Substitutions in an antibody Fv against an autotransporter-associated beta strand repeat protein

An aspartate on an exposed strand marks this site, offering a binder both backbone hydrogen bonds and a negative charge. It belongs to an autotransporter-associated beta strand repeat-containing protein from Enterobacterales. All structures and binding effects here are computed, so experiments could show something different.

Target: QALGTSTLVTTGSVVDYAAGVDIANTIVIQSNTTQFQVLSGTATQTGQVQESGGARPLEKIGDGTLIVHQLSNSGTTTVSAGTLQ

Starting Fv: VH: QVQLVQSGAEVKKPGSSVKVSCKASGGTFSDYAYSWVRQAPGQGLEWMGGIIPIYGKANYAQKFQGRVTITADESTSTAYMELSSLRSEDTAVYYCAREGYGIFGIVIYSFNEHIIWGQGTTVTVSS VL: QSALTQPASVSASPGQSITISCTGTSSDIGNFYLVSWYQQHPGKAPKLLIFDVNQRSSGVSHRFSGSKSGNTASLTISGLQAEDEADYYCASYKGNRRYVFGTGTKVTVL

A model of the two together, with the target as the first chain:
């Protein structure tokens, strides 16, 4: 994609993945309300998921599957729907 | 700089349909989430539904499922909301709003500081 | 519940502080759900004041602050001024790309 592997910073955002994508961008969680959503199918987060400003929780939502290669947040990770690998 | 410009006021009869447009100017169109919100006279804000043009699918509030159709036309940078089987209770101001941003394969949204509202479109349903 | 519950009205004199509550369920407000607050003057589109529970939108006075505890979010307006007289709405993301607004609160400056 045109922006390559730039770092994405979330501030209380829903990160909504399309089915079948592979995201190499680093994601930095900067709030306690961040949700990763895969509504259907499978998406892959190959870029690292990092945190800043403290231990950040993360919630997986949506019935689809998110495959995460390197999840580095130290707050609670909650899977409310579907699968987080 | 970026503006959402909606189509003009409409007077409609019960049982007909209305289609309100929302044109985005001064920026890209497809990388955002678009919502439709209405407000009847003297009443509060009511979320009707939305669309993320990159994904091409609309989502609707349960109350409007089956009566509302939300679409997007990338060639004109315009989102649309069509409400069918109009009733007097549908008399309201209809707003579009844009939020979020996207890159290939993801959209990030949160009703955050990037939200922009259109000016509103008054729809009056009367016999 | 199809809307978040807010008090219908709140009033106070200039210079005082008020707090507006916004109550939902854990699926509306809970630990991970985003809460925002909007101000609306008559005839105008809503204006975003607070997003992500307690983050002020650009250009919004520090007199506005937000918080959340359990299933209740709160907007506090300190140093109340005449221009704060307006309707106030909370909103929350409910998952599956769906949102919900609160019932609205009319603030009157006495």
């Amino acid at each position: 994609q045109a922006l390559g592997t730039s770092t994405l910073v979330t501030t209380g955002s829903v990160v909504d993945y399309a089915a079948g994508v592979d995201i190499a961008n680093t994601i930095v969680i900067q709030s306690n309300t961040t949700q990763f959503q895969v509504l259907s199918g499978t998406a892959t987060q190959t870029g690292q998921v990092q945190e800043s400003g403290g231990a950040r929780p993360l919630e997986k939502i949506g019935d689809g599957t998110l495959i995460v290669h390197q999840l580095s947040n130290s707050g609670t990770t909650t899977v409310s729907a579907g699968t987080l690998q | 700089q970026v503006q959402l410009v909606q189509s003009g006021a409409e007077v409609k009869k019960p049982g007909s349909s209305v289609k309100v447009s929302c044109k985005a100017s001064g920026g890209t169109f497809s990388d955002y989430a678009y919502s439709w919100v209405r407000q009847a006279p003297g009443q509060g804000l009511e979320w009707m539904g939305g669309i993320i043009p990159i994904y091409g699918k609309a989502n609707y509030a349960q109350k409007f499922q089956g009566r509302v159709t939300i679409t997007a036309d990338e060639s004109t940078s315009t989102a649309y909301m069509e409400l069918s089987s109009l009733r007097s209770e549908d008399t309201a101001v209809y707003y579009c709003a844009r939020e979020g941003y996207g890159i290939f394969g993801i959209v990030i949204y949160s009703f955050n500081e990037h939200i922009i509202w259109g000016q509103g479109t008054t729809v009056t349903v009367s016999s | 519940q199809s809307a978040l519950t807010q008090p219908a009205s709140v009033s106070a004199s200039p210079g005082q502080s008020i707090t507006i509550s916004c109550t939902g369920t854990s699926s509306d407000i809970g630990n991970f759900y985003l809460v925002s607050w909007y101000q609306q003057h008559p005839g105008k589109a809503p204006k975003l004041l607070i997003f992500d529970v307690n983050q002020r939108s650009s250009g919004v006075s520090h007199r506005f602050s937000g918080s959340k505890s359990g299933n209740t979010a709160s907007l506090t307006i300190s140093g109340l001024q005449a221009e704060d007289e307006a309707d106030y709405y909370c909103a929350s993301y409910k998952g599956n790309r769906r949102y919900v607004f609160g019932t609205g609160t009319k603030v009157t400056v006495l």

Numbering is sequential along each chain, and binder residues are labelled heavy or light. The aspartate is target D16. Heavy G105, V107 and Y109 in CDR-H3 pair backbone to backbone with target A18, D16 and V14, respectively. Light R97 forms a salt bridge with target D16, while other light chain residues cover target T33, Q35 and Q37.

Trial 1. Heavy I103N/V107I comes with light R97K. Heavy I103 rests against target L8, while heavy V107 and light R97 engage target D16, the arginine also touching target L39. Predicted binding is essentially unchanged, and the starting design remains the running best. The asparagine meets target L3, the isoleucine preserves the backbone bond, and the lysine keeps the salt bridge without reaching target L39. Retaining the pairing and charge may be why the set is tolerated.

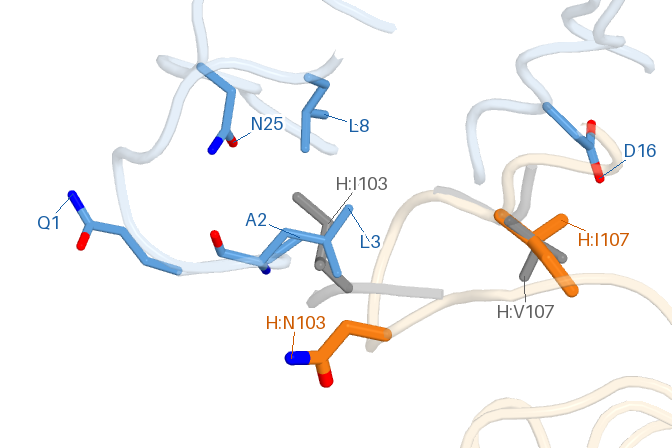
Heavy I103N/V107I near target L3, L8 and D16, with old side chains gray, new ones orange and target residues blue. Each close-up shows one of several predicted models, with close polar atoms joined by dashes; the discussion ignores those that don't recur across predictions.

Trial 2. Heavy F104G/H114S changes two CDR-H3 residues. The phenylalanine touches target Q1 and bonds to it through its backbone, while the histidine has no lasting contact. The modelled interaction gets stronger, and both substitutions carry forward. The glycine only brushes target V21 and I23, and the serine stays unengaged. Less bulk or more flexibility might help the loop settle, but neither substitution is tested alone.

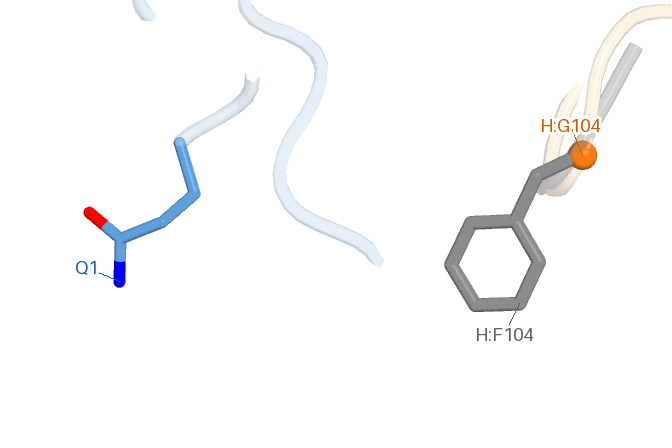
Heavy F104G beside target Q1.

Trial 3. Heavy Y101D/G105S replaces a tyrosine that grazes target L8 and the glycine paired with target A18. Predicted binding is much weaker, and no reliable complex emerges. The serine could disturb a backbone shape suited to glycine, or the new charge could unsettle CDR-H3.

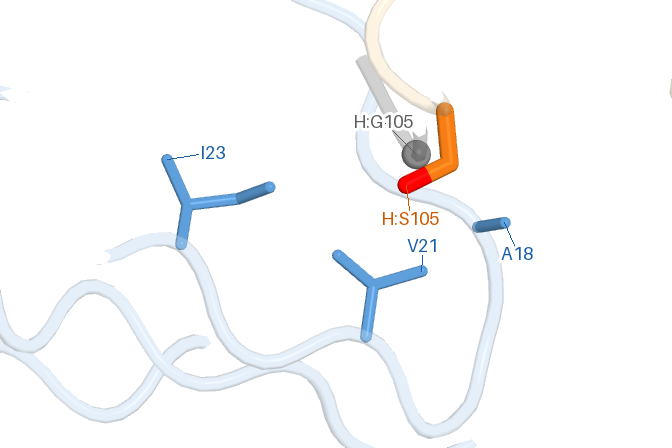
Heavy G105S with target A18, V21 and I23.

Trial 4. Heavy I106L joins light F32V/R97K. The isoleucine nestles against target D16, Y17 and I23, the CDR-L1 phenylalanine skims target Q35 and I61, and the arginine bridges to target D16. The variant is predicted to bind far worse, and its placement is uncertain. Since the lysine is tolerated in trial 1, suspicion falls on the altered hydrophobic shapes.

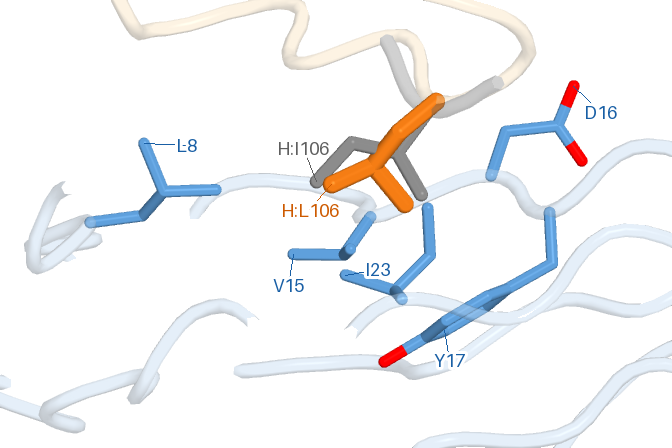
Heavy I106L among target V15, D16, Y17 and I23.

Trial 5. Heavy I106R puts a charge at that same packing position, while light Y93S removes a CDR-L3 ring that lies against target V14 and hydrogen-bonds to target Q37. Predicted binding is sharply reduced, with no trustworthy pose to inspect. Both substitutions plausibly sacrifice hydrophobic packing, and their effects cannot be separated.

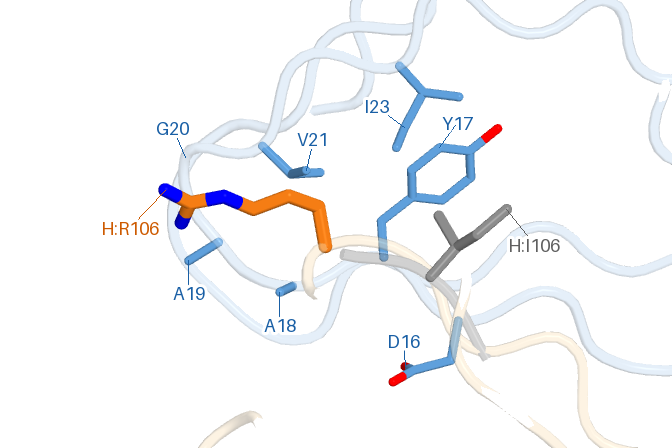
Heavy I106R laid onto the earlier design's pose, near target D16, Y17 and I23.

Trial 6. Light D52E lengthens a CDR-L2 aspartate that sits loosely by target T11, G12 and S13. Predicted binding stays about level, so the aspartate is retained. Glutamate reaches target T11 with a hydrogen bond, but the cost of ordering a longer side chain and displacing water may cancel the gain.

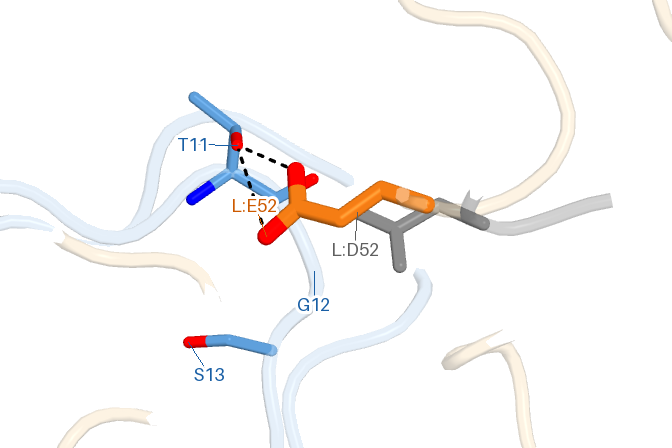
Light D52E next to target T11, G12 and S13.

Trial 7. Heavy G105M/Y109T alters both ends of the paired strand, where the glycine bonds to target A18 and the tyrosine covers target V14 and D16. The result is inferior by the score. Methionine touches target V21, but the bond to target A18 is gone. Threonine keeps its backbone bond without the ring's packing, and heavy I106 loses contact with target D16. Losses at either end could be responsible.

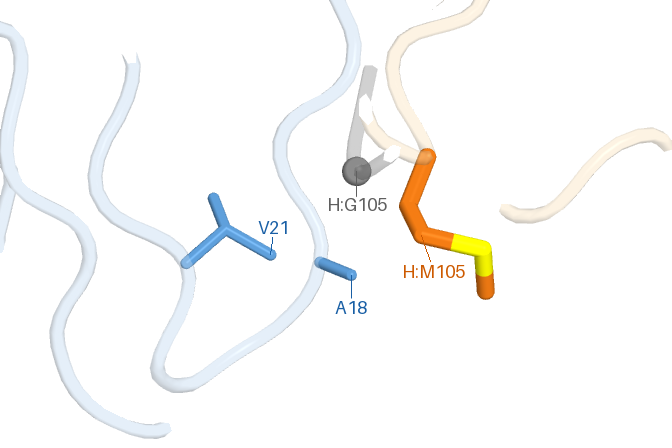
Heavy G105M with target A18 and V21.

Trial 8. Heavy I106R is paired with light F32I, replacing the isoleucine against target D16, Y17 and I23 and the ring near target Q35. The modelled interaction gets much weaker, and the Fv cannot be placed with confidence. Arginine seems a poor match for this largely nonpolar patch, although the light chain substitution could also account for the drop.

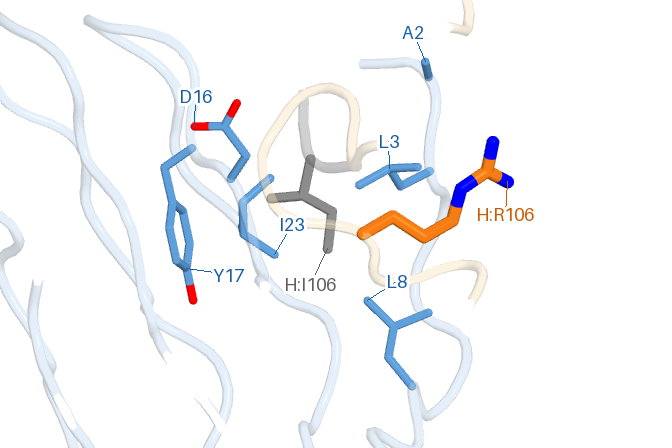
Heavy I106R with target L3, L8, Y17 and I23.

Trial 9. Heavy Y55F/N112D accompanies light N31T. The CDR-H2 tyrosine hydrogen-bonds to target D16 and touches target A18, heavy N112 has no stable contact, and the light N31 backbone bonds to target Q35. Predicted binding is improved, and all three enter the running best. The phenylalanine lies against target D16 and A18, while the other new residues make no persistent contact. Heavy I108 now meets target L8, and heavy Y109 gains a hydrogen bond to target D16. Removing one hydroxyl may free the aspartate for another, though the credit belongs to the set.

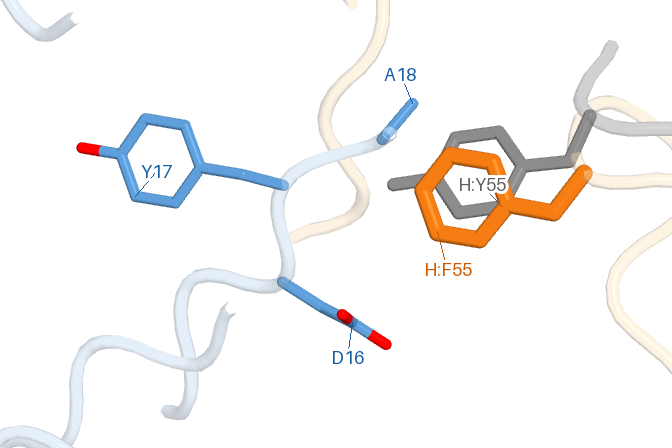
Heavy Y55F beside target D16, Y17 and A18.

Trial 10. Heavy Y109F removes only the hydroxyl that bonds to target D16 and Q37. This variant is predicted to bind far worse. Ring packing and backbone pairing survive, but heavy F55 leaves target D16 and A18, and light Y93 loses its bond to target Q37. New bonds from light Y33 and D52 do not compensate, which suggests that the hydroxyl organizes a polar network spanning both chains.

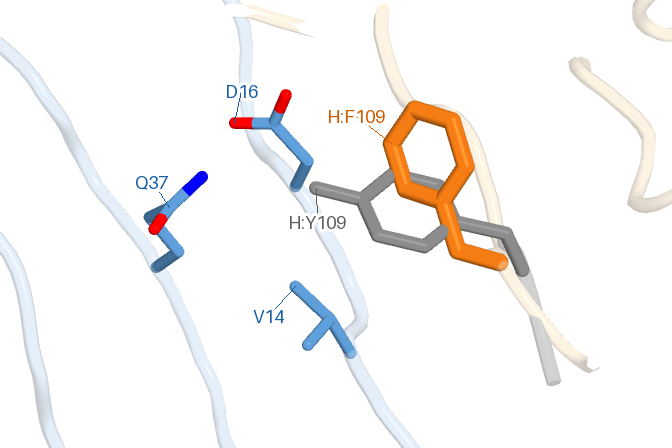
Heavy Y109F with target V14, D16 and Q37.

Trial 11. Light F32I, on its own, replaces a ring that only grazes target Q35 in the running best. Predicted binding is greatly reduced. Isoleucine contacts target E59, while heavy I108 loses target L8. These small changes hardly explain the drop, though the ring may support CDR-L1 or the docking angle. It also means trial 8 cannot be blamed on arginine alone.

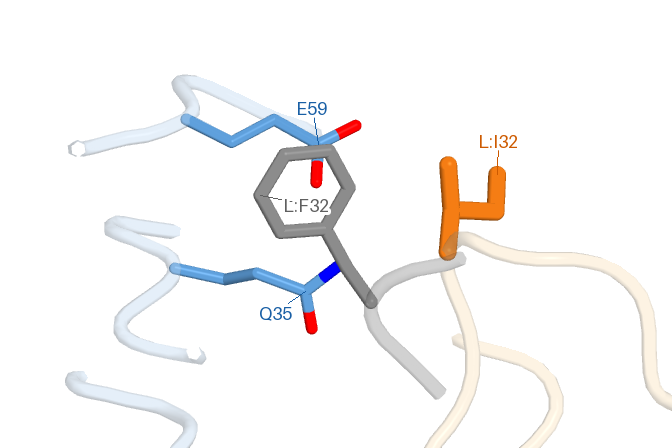
Light F32I near target Q35 and E59, with the old binder laid onto the new pose.

Trial 12. Heavy F55L/V107P changes the ring over target D16 and A18 and the valine paired with target D16. The design is far inferior by the score and yields no dependable pose. Proline lacks an amide hydrogen and restricts the backbone, so disrupted strand pairing is a likely cause, although the leucine may contribute.

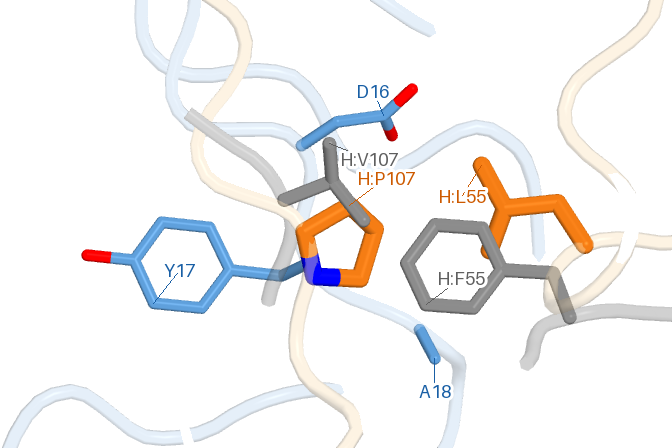
Heavy F55L/V107P with target D16, Y17 and A18.

Trial 13. Light D52N/R97V neutralizes an aspartate bonded to target T33 and the arginine that engages target D16 and L39. Predicted binding is much weaker. Asparagine merely skims target T11 to S13, valine makes no lasting contact, and light L34 loses target S13. Given that lysine is tolerated, the missing salt bridge is a reasonable suspect, though it is not isolated.

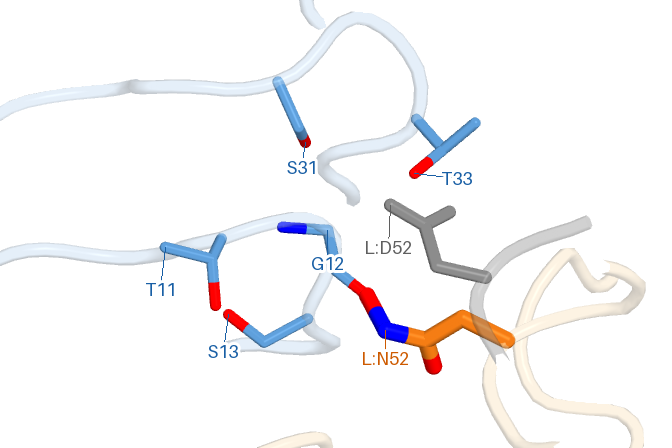
Light D52N near target T11, G12, S13 and T33.

Trial 14. Light F32L/G95N replaces two residues with only glancing contacts, the phenylalanine at target Q35 and the CDR-L3 glycine at target Q37 and I61. The modelled interaction gets far weaker. Both replacements remain loosely engaged, and light Y93 loses its packing against target V14. This fits a need for the aromatic ring, but asparagine might also distort CDR-L3.

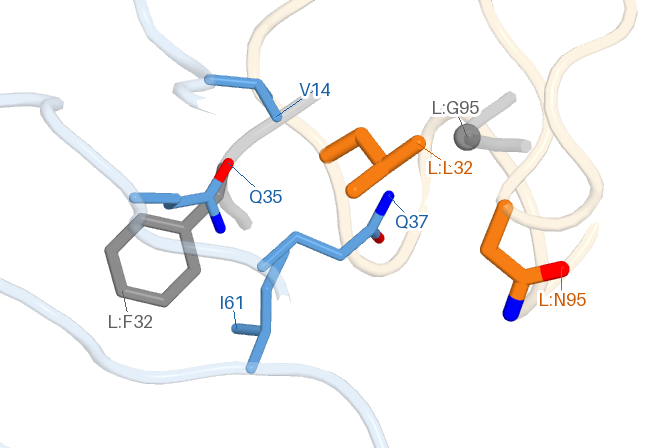
Light F32L/G95N near target V14, Q35, Q37 and I61, with the old binder laid onto the new pose.

Trial 15. Heavy Y109V and light Y93W replace tyrosines that each touch target V14 and bond to target Q37, the heavy one also bonding to target D16. Predicted binding is reduced. Valine retains only backbone pairing, and tryptophan covers target V14 without the hydrogen bond. Lost hydroxyls again offer a likely reason, but the contacts do not explain why this trial and trial 7 cost less than heavy Y109F alone.

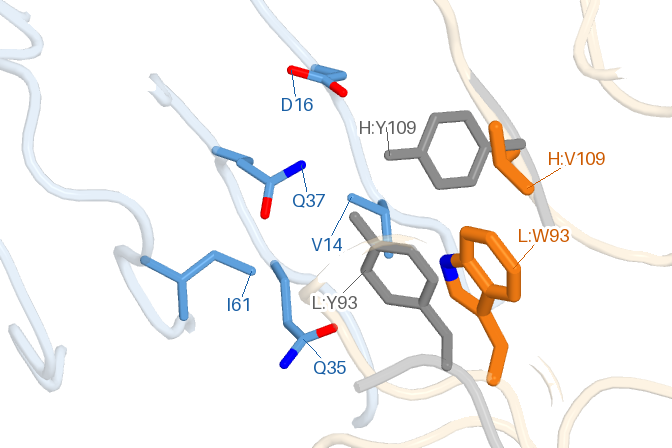
Heavy Y109V and light Y93W around target V14, D16 and Q37.

Trial 16. Light Y33H shrinks a CDR-L1 ring that lightly touches target T33, Q35 and E59. The variant is predicted to bind better and becomes the running best. Histidine only brushes target T33, so its own contacts do not explain the gain. Neighbouring light F32 now sits against target T33, Q35 and P57 to E59, as it does in the starting design, perhaps helped by the smaller ring.

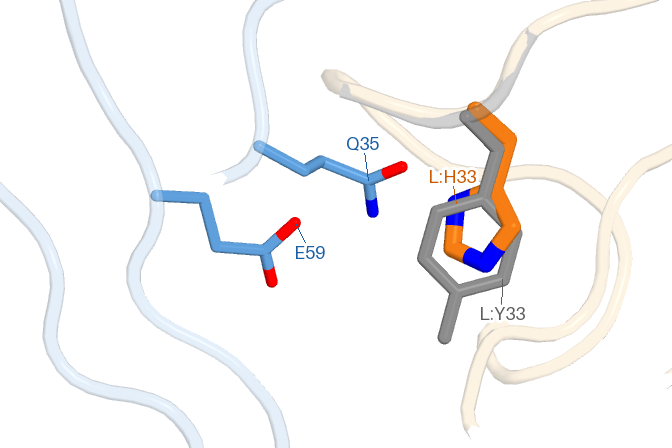
Light Y33H with target Q35 and E59.

The overall best carries heavy Y55F/F104G/N112D/H114S and light N31T/Y33H. Its interface is modelled with confidence, and its predicted binding is far stronger than that of the starting design.

Final Fv: VH: QVQLVQSGAEVKKPGSSVKVSCKASGGTFSDYAYSWVRQAPGQGLEWMGGIIPIFGKANYAQKFQGRVTITADESTSTAYMELSSLRSEDTAVYYCAREGYGIGGIVIYSFDESIIWGQGTTVTVSS VL: QSALTQPASVSASPGQSITISCTGTSSDIGTFHLVSWYQQHPGKAPKLLIFDVNQRSSGVSHRFSGSKSGNTASLTISGLQAEDEADYYCASYKGNRRYVFGTGTKVTVL

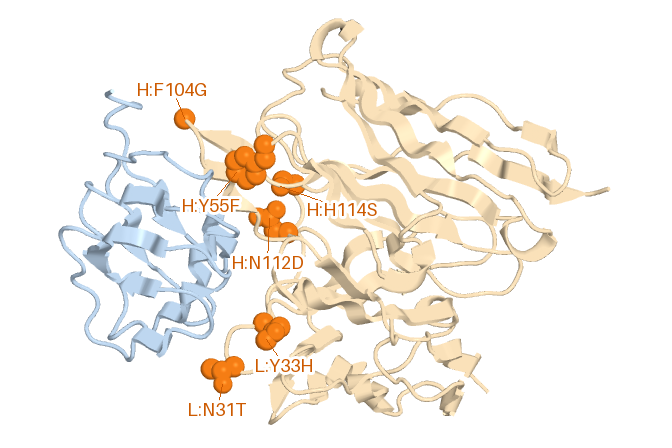
The final complex, with the target pale blue, the binder pale orange and side chains that differ from the start as orange spheres.

Against this target, the predictions favor a CDR-H3 that pairs along target V14 to A18, with glycine at heavy 105, valine or isoleucine at heavy 107, and a tyrosine at heavy 109 whose hydroxyl reaches target D16 and Q37. They also favor phenylalanine at light 32. Evidence from combined substitutions supports isoleucine at heavy 106 against target Y17 and I23, tyrosine at light 93, and a positive charge at light 97 facing target D16. Predicted gains come with changes around this core, mostly at residues with little direct contact. The things to avoid are proline in the paired strand, an aliphatic residue at light 32, and loss of the heavy Y109 hydroxyl or the light 97 charge.